Substitutions in a 71-residue minibinder against a bacterial IS200-like transposase domain protein

Target sequence: MANYRNGSHTVYDIKYHFVWITKYRYEVLKGDVAFRLRDLLRQGCDSQGIKILQGNIQPDHVYMLLSCPANLAPSEIMQNLKGKSSKLLQEEFPKLKKKYW

Starting binder sequence: ELRFYRVVIIMYIDPNEPPEEEPYFFLVMPDEYEDVKRIARRIAREYKEELDREYGRPIKVEFRIYKEPLR

The site on this bacterial transposase IS200-like domain-containing protein combines a strand running from Y16 to I21 with a helix carrying P74, S75, M78, Q79 and K82. In the starting model, the binder's second strand pairs with the target strand, while binder F4, L27 and L70 lie against the target helix. The binder's first helix approaches target I21 and R25.

All structures and effects described here come from computation, and none has been checked in the laboratory. Each trial is made on, and compared with, the best design so far, called the parent.

Trial 1, F4->H, is predicted to be deleterious. F4, on the binder's first strand, rests against target P74, S75 and M78, and with histidine there the model cannot place the binder reliably. A smaller, more polar ring is probably a poor partner for the nonpolar proline and methionine side chains.

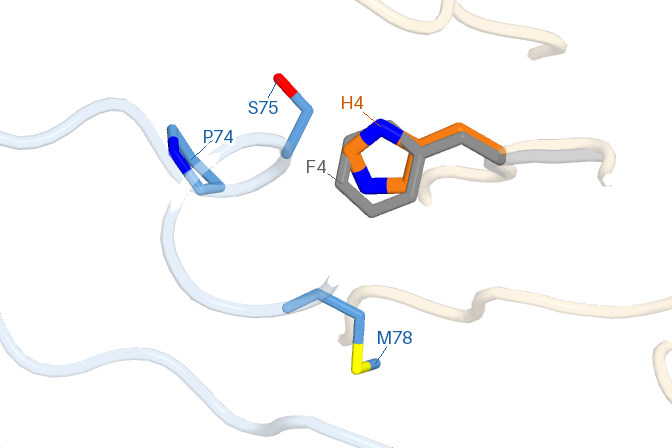
F4->H beside target P74, S75 and M78, with the old side chain in gray, the new one in orange and target residues in blue. Here and below, any dashes link polar atoms that lie close in one sampled model; some don't hold up in repeat predictions, and the text doesn't count them.

Trial 2, R38->Q, is predicted to be neutral. The arginine, on the binder's first helix, puts a positive charge near target R25. Glutamine replaces that with a hydrogen bond to R25, and binder D35 gains contact with target I21. The local chemistry looks more comfortable, but without an overall gain the parent keeps R38.

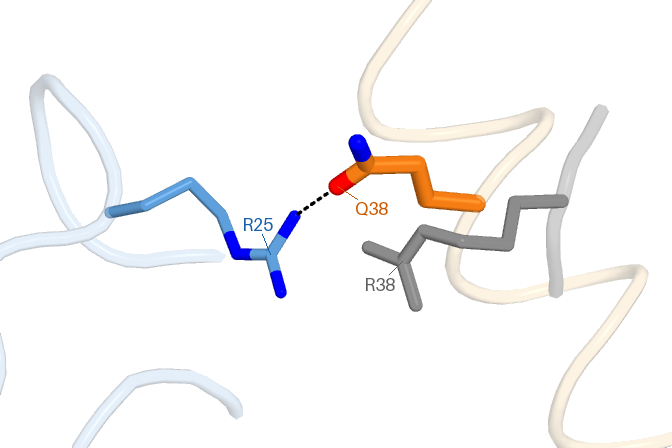
R38->Q next to target R25.

In trial 3, Y24->F is predicted to be tolerated, with no real gain. Either ring at this position on the binder's second strand lies against target H17 and Y63, so the tyrosine hydroxyl seems to contribute little. The parent is unchanged.

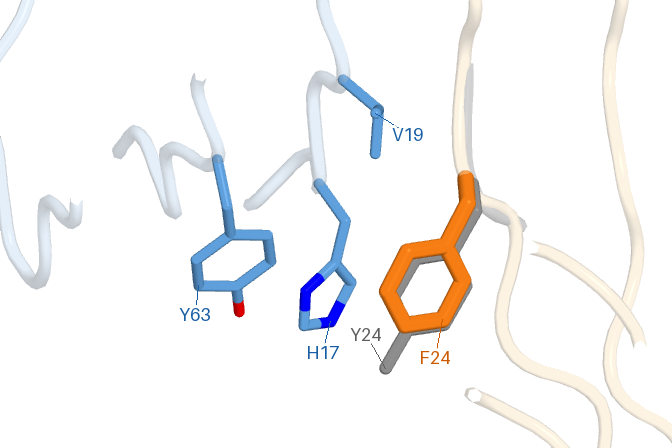
Y24->F with target H17, V19 and Y63.

Trial 4, F25->Y, ranks about level with the parent. Binder F25 nestles against target Y16, F18 and P74, and its backbone hydrogen-bonds to H17 and V19. Tyrosine preserves all of this, suggesting that there is room for a hydroxyl but no reward for one. F25 stays.

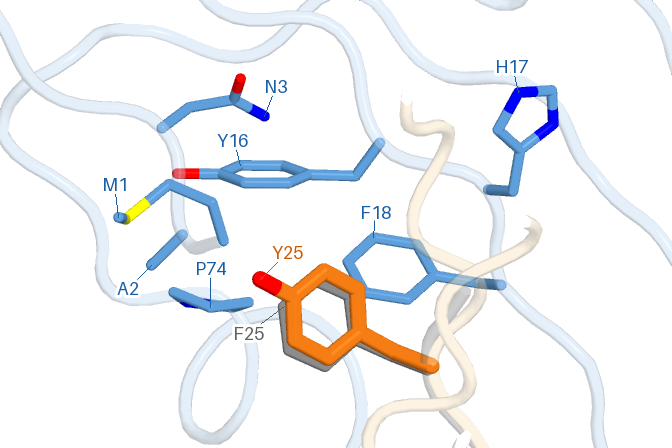
F25->Y among target residues including Y16, H17, F18 and P74.

L70->E, in trial 5, is predicted to weaken binding. The leucine, in the binder's C-terminal loop, leans on target Q79 and makes a backbone hydrogen bond to it. The variant has no dependable docked position. Glutamate has the same backbone groups, so the likely trouble is exchanging a nonpolar side chain for a charged one.

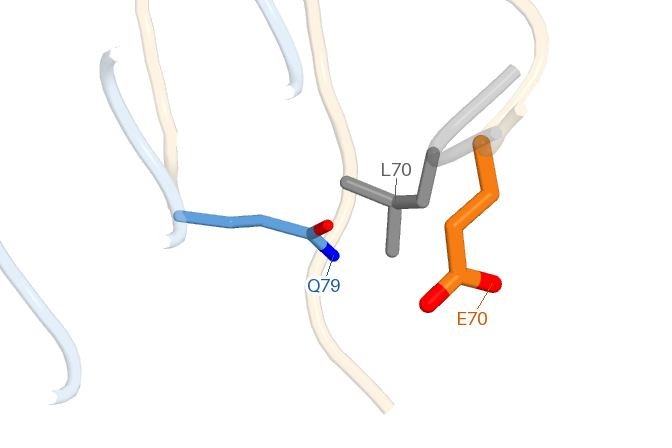
L70->E beside target Q79.

Trial 6, F25->M + E32->P + R71->K, ranks worse, and its binding mode is uncertain. In the parent, the binder's loop residue E32 only grazes target I21 through Y24, and R71 has no lasting contact. Losing the F25 ring is a natural suspect, but proline also restricts the backbone, and this trial cannot separate the effects.

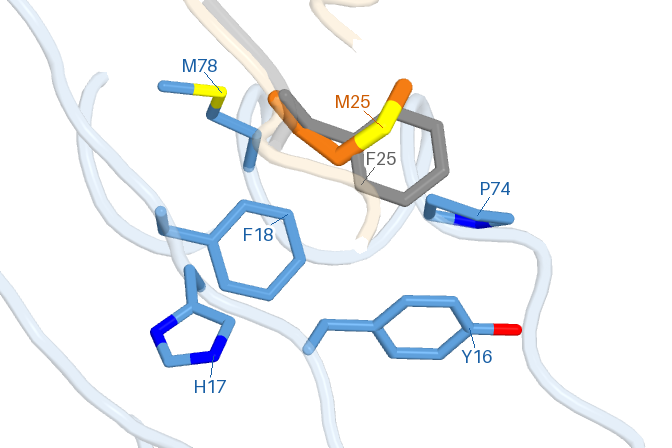
F25->M with target Y16, H17, F18, P74 and M78.

Trial 7, F25->I, is predicted to destabilize the complex. No clear arrangement replaces the contacts with target Y16, F18 and P74. Isoleucine is hydrophobic and well suited to strands, so those properties alone are apparently insufficient. Since tyrosine is accepted, the patch probably prefers the reach and flat face of an aromatic ring.

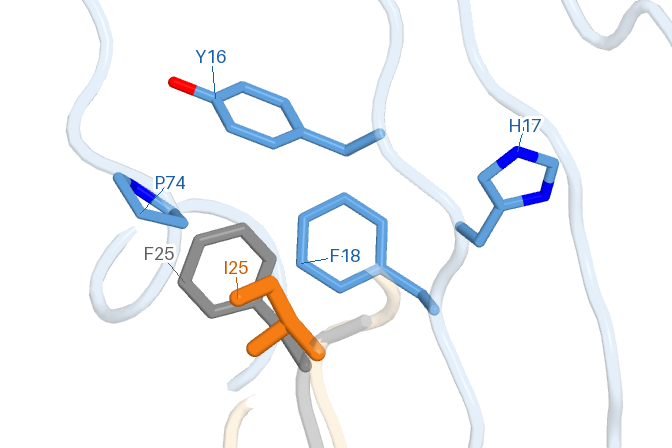
F25->I against target Y16, H17, F18 and P74.

In trial 8, E22->Q is predicted to be damaging. E22, on the binder's second strand, hydrogen-bonds to target H17, and with glutamine the docking becomes uncertain. The two side chains are nearly the same shape, which suggests that the charge matters, perhaps because a carboxylate accepts a stronger hydrogen bond from histidine than an amide does.

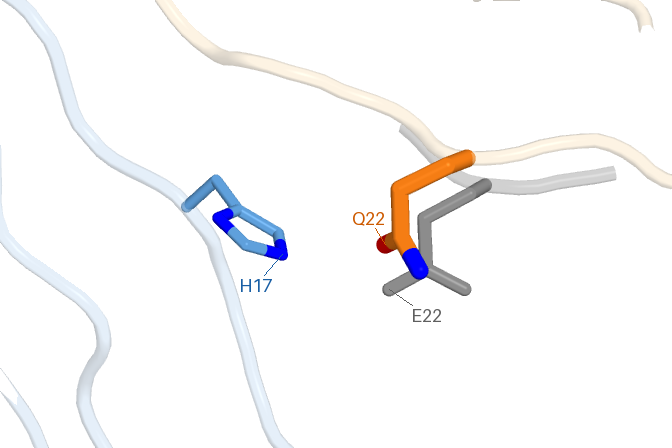
E22->Q next to target H17.

Trial 9, L2->N + E22->P + D35->E, is predicted to be deleterious. In the parent, binder L2 just brushes target K82, E22 bonds to H17, and D35 forms a salt bridge with R25. The variant yields no trustworthy complex. Proline removes the E22 carboxylate and can disrupt a strand, although the other two substitutions may share the blame.

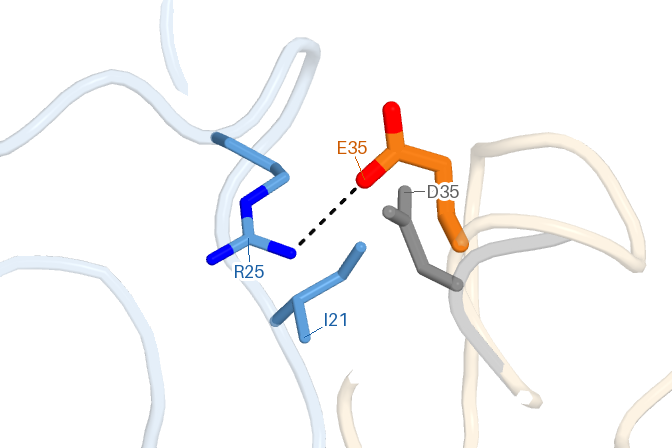
D35->E near target I21 and R25.

Trial 10, F4->Y, ranks worse than the parent. The phenylalanine's packing on target P74, S75 and M78 gives way to an unresolved binding mode. Histidine and tyrosine both bring polar atoms to this spot, and tyrosine adds length too, so a purely nonpolar side chain seems the better match.

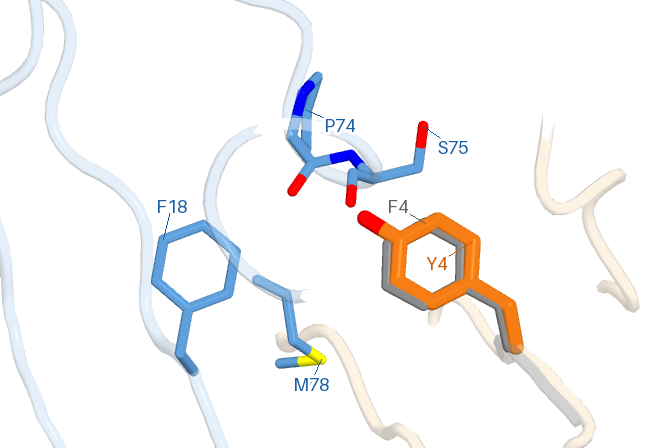
F4->Y with target F18, P74, S75 and M78.

F25->E, in trial 11, is predicted to weaken binding. The model again fails to settle on a position for the binder. Glutamate gives up the ring and would press a charge against target Y16, F18 and P74, probably shedding water with little in return.

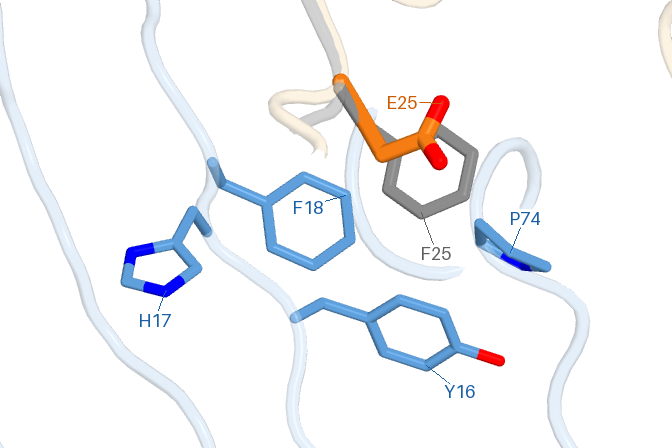
F25->E facing target Y16, H17, F18 and P74.

Trial 12, F26->L, is predicted to be damaging. F26, on the binder's second strand, covers target V19, and the leucine variant cannot be docked with confidence. The smaller side chain may cover the valine less well or support the binder's own fold less well; the contacts do not say which.

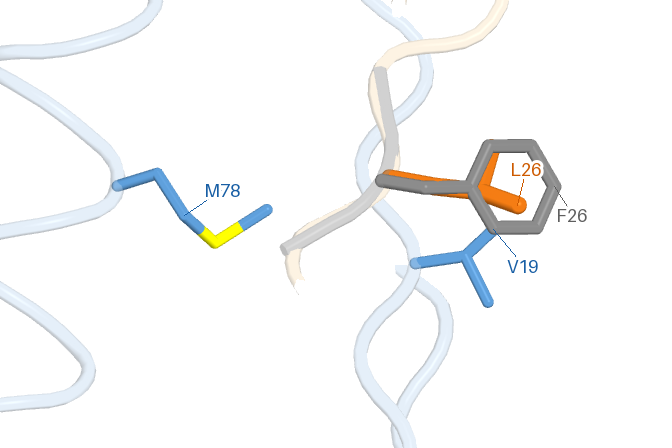
F26->L beside target V19 and M78.

In trial 13, R71->K is predicted to be neutral. The binder's terminal arginine has no persistent partner, and lysine only skims target E76, while binder D35 picks up contact with target I21. The substitution is not kept. Its neutrality here suggests that the loss in trial 6 comes from F25->M, E32->P or both.

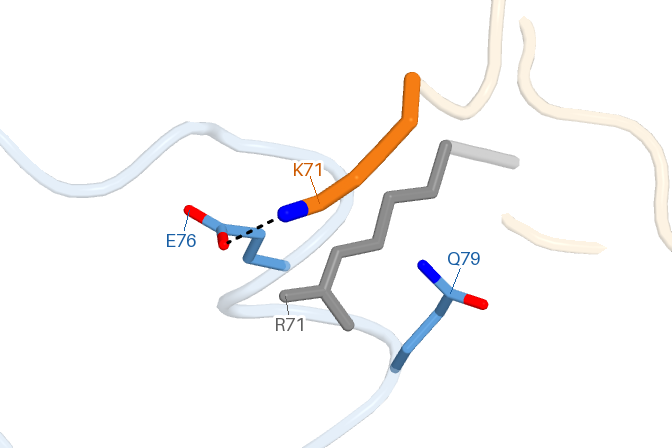
R71->K near target E76 and Q79.

Trial 14, L2->W, is predicted to be beneficial. Where the leucine in the binder's N-terminal loop hardly reaches target K82, tryptophan lies against both Q79 and K82. Those side chains have polar tips but nonpolar stems, and the broad indole probably gains by covering them. W2 is carried forward in the new parent.

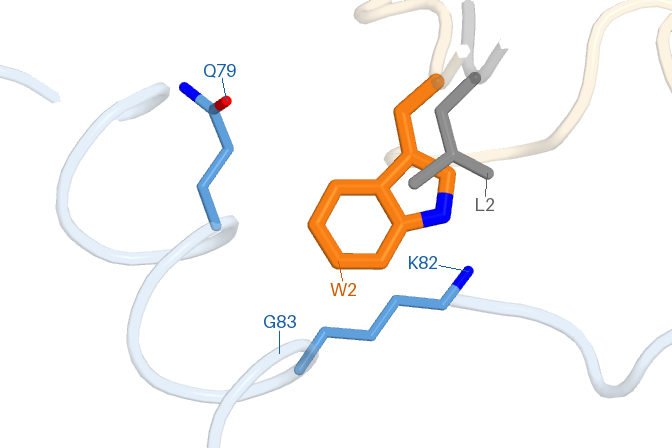
L2->W with target Q79, K82 and G83.

Trial 15, M29->E, ranks better. Neither methionine nor glutamate makes a steady target contact from this position on the binder's second strand, so the contacts do not explain the gain. A general attraction to the positively charged target loop holding K23 and R25 is one possibility. The parent now carries W2 and E29.

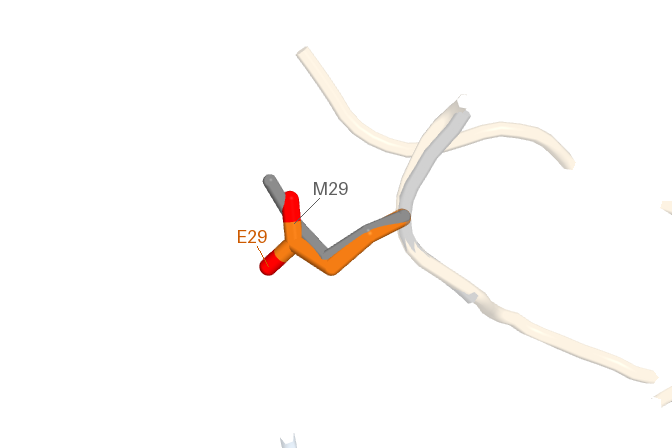
M29->E, with no target residue close enough to be drawn.

In trial 16, P23->W is predicted to destabilize the complex. The proline, on the binder's second strand, only lightly touches target H17, whereas tryptophan reaches target Y4. Meanwhile, packing is lost between binder E22 and target H17, binder Y24 and target Y63, and binder D35 and target R25. In this setting the new contact apparently does not pay for the disturbance, and P23 stays.

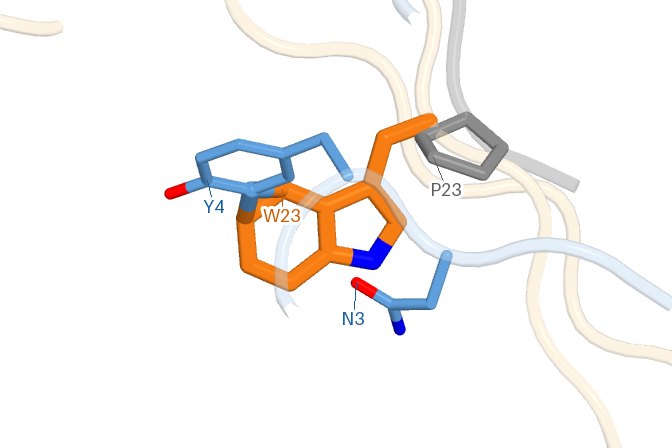
P23->W near target N3 and Y4.

Trial 17, F4->L + P23->W + L27->A, is predicted to be strongly advantageous and becomes the parent. The binder shifts on the target. L4 keeps contact with target S75 and M78 but leaves P74. A27 retains the backbone hydrogen bond to V19 and the packing on M78 and K82, and now touches W20, while giving up the leucine's contact with Q79 and its backbone bond to K82. Binder W2 also comes to rest on M78.

W23 now lies on target Y16 and pairs backbone to backbone with H17, extending the strand pairing with the help, presumably, of an amide hydrogen that proline lacks. The same packing contacts disappear as in trial 16, so their loss is not decisive by itself. One reading is that the smaller side chains at 4 and 27 let the binder settle where tryptophan fits. Neither is tried alone, however, and P23->W alone ranks worse, so the credit belongs to the combination.

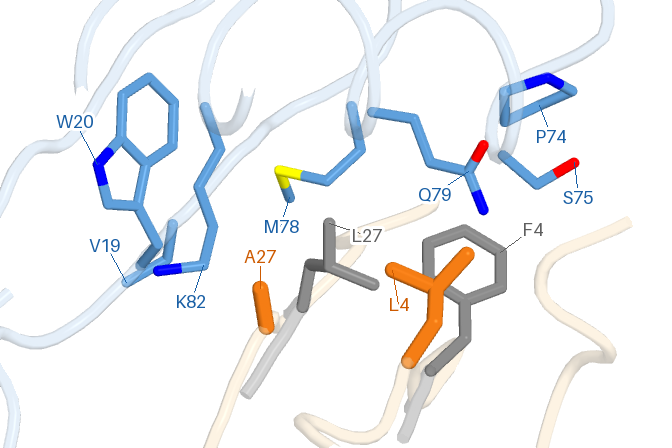
L27->A and F4->L with target V19, W20, P74, S75, M78, Q79 and K82.

Trial 18, I13->V, is predicted to be tolerated but no improvement. This binder loop position has no stable target contact with either residue, so trimming a methyl group understandably changes little. The parent keeps I13.

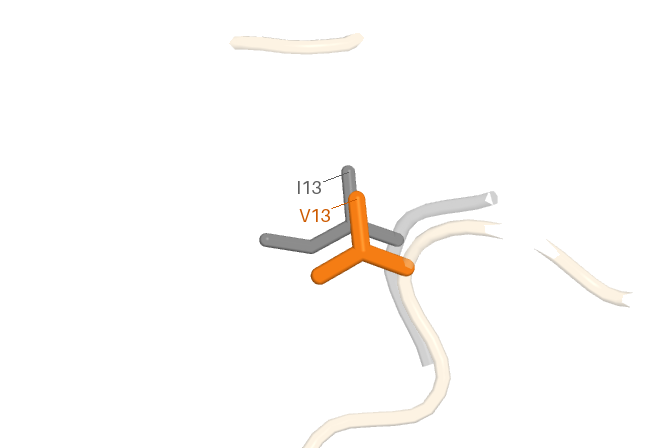
I13->V, with no target residue near enough to show.

Trial 19, E22->D + Y24->K + Y47->F, is predicted to be severely deleterious, leaving no credible placement of the binder. All three positions meet target H17 in the parent: E22 by a hydrogen bond, Y24 by packing and the helix residue Y47 only marginally. Aspartate may be too short to keep the bond, and lysine trades a ring for a positive charge, but the individual effects are unknown. The parent is retained.

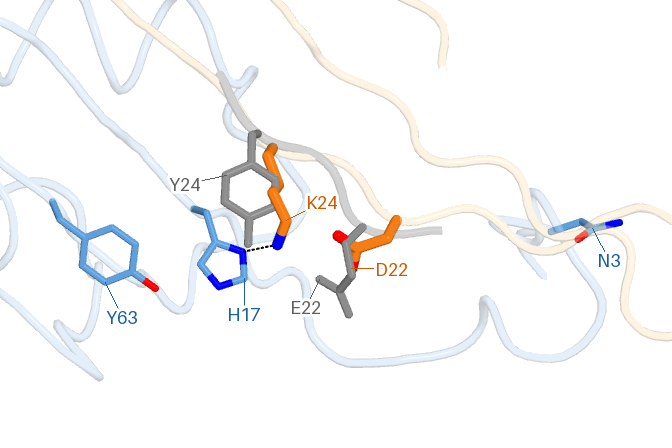
E22->D and Y24->K with target N3, H17 and Y63.

The best design overall is that of trial 17, carrying L2->W + F4->L + P23->W + L27->A + M29->E. It ranks far better than the start, and its interface is predicted with confidence. In this model, binder V28 also rests on target I21, and E29 on K23.

Final binder sequence: EWRLYRVVIIMYIDPNEPPEEEWYFFAVEPDEYEDVKRIARRIAREYKEELDREYGRPIKVEFRIYKEPLR

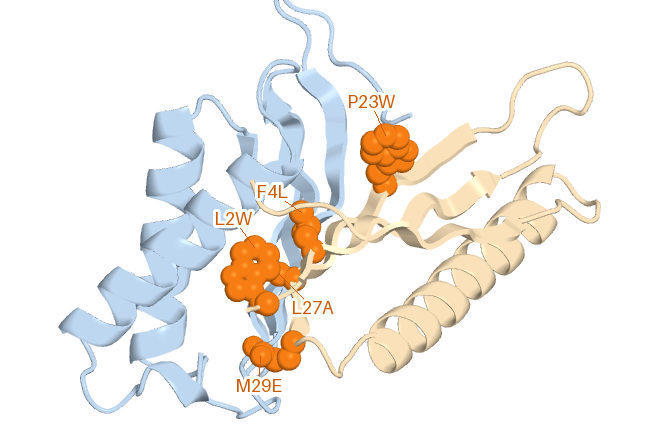
The whole final complex, with the target in pale blue, the binder in pale orange and the side chains that differ from the start as orange spheres.

For this target, the predictions favor a binder strand that pairs with the backbone of H17 and V19, here through positions 23, 25 and 27. Along it, they favor glutamate at 22 for target H17, an aromatic ring at 24 against the same histidine, phenylalanine or tyrosine at 25 for Y16, F18 and P74, and phenylalanine at 26 over V19. Glutamate is preferred to methionine at 29, for reasons that remain unclear.

Against the target helix, they favor nonpolar side chains: tryptophan at 2 across M78, Q79 and K82, a hydrocarbon side chain at 4, and leucine at 70 near Q79. Tryptophan at 23 is favored only in the variant that also has leucine at 4 and alanine at 27, so these are best adopted together. The changes to avoid, according to the models, are polar rings at 4, removing the charge at 22, nonaromatic residues at 25, leucine at 26 and glutamate at 70.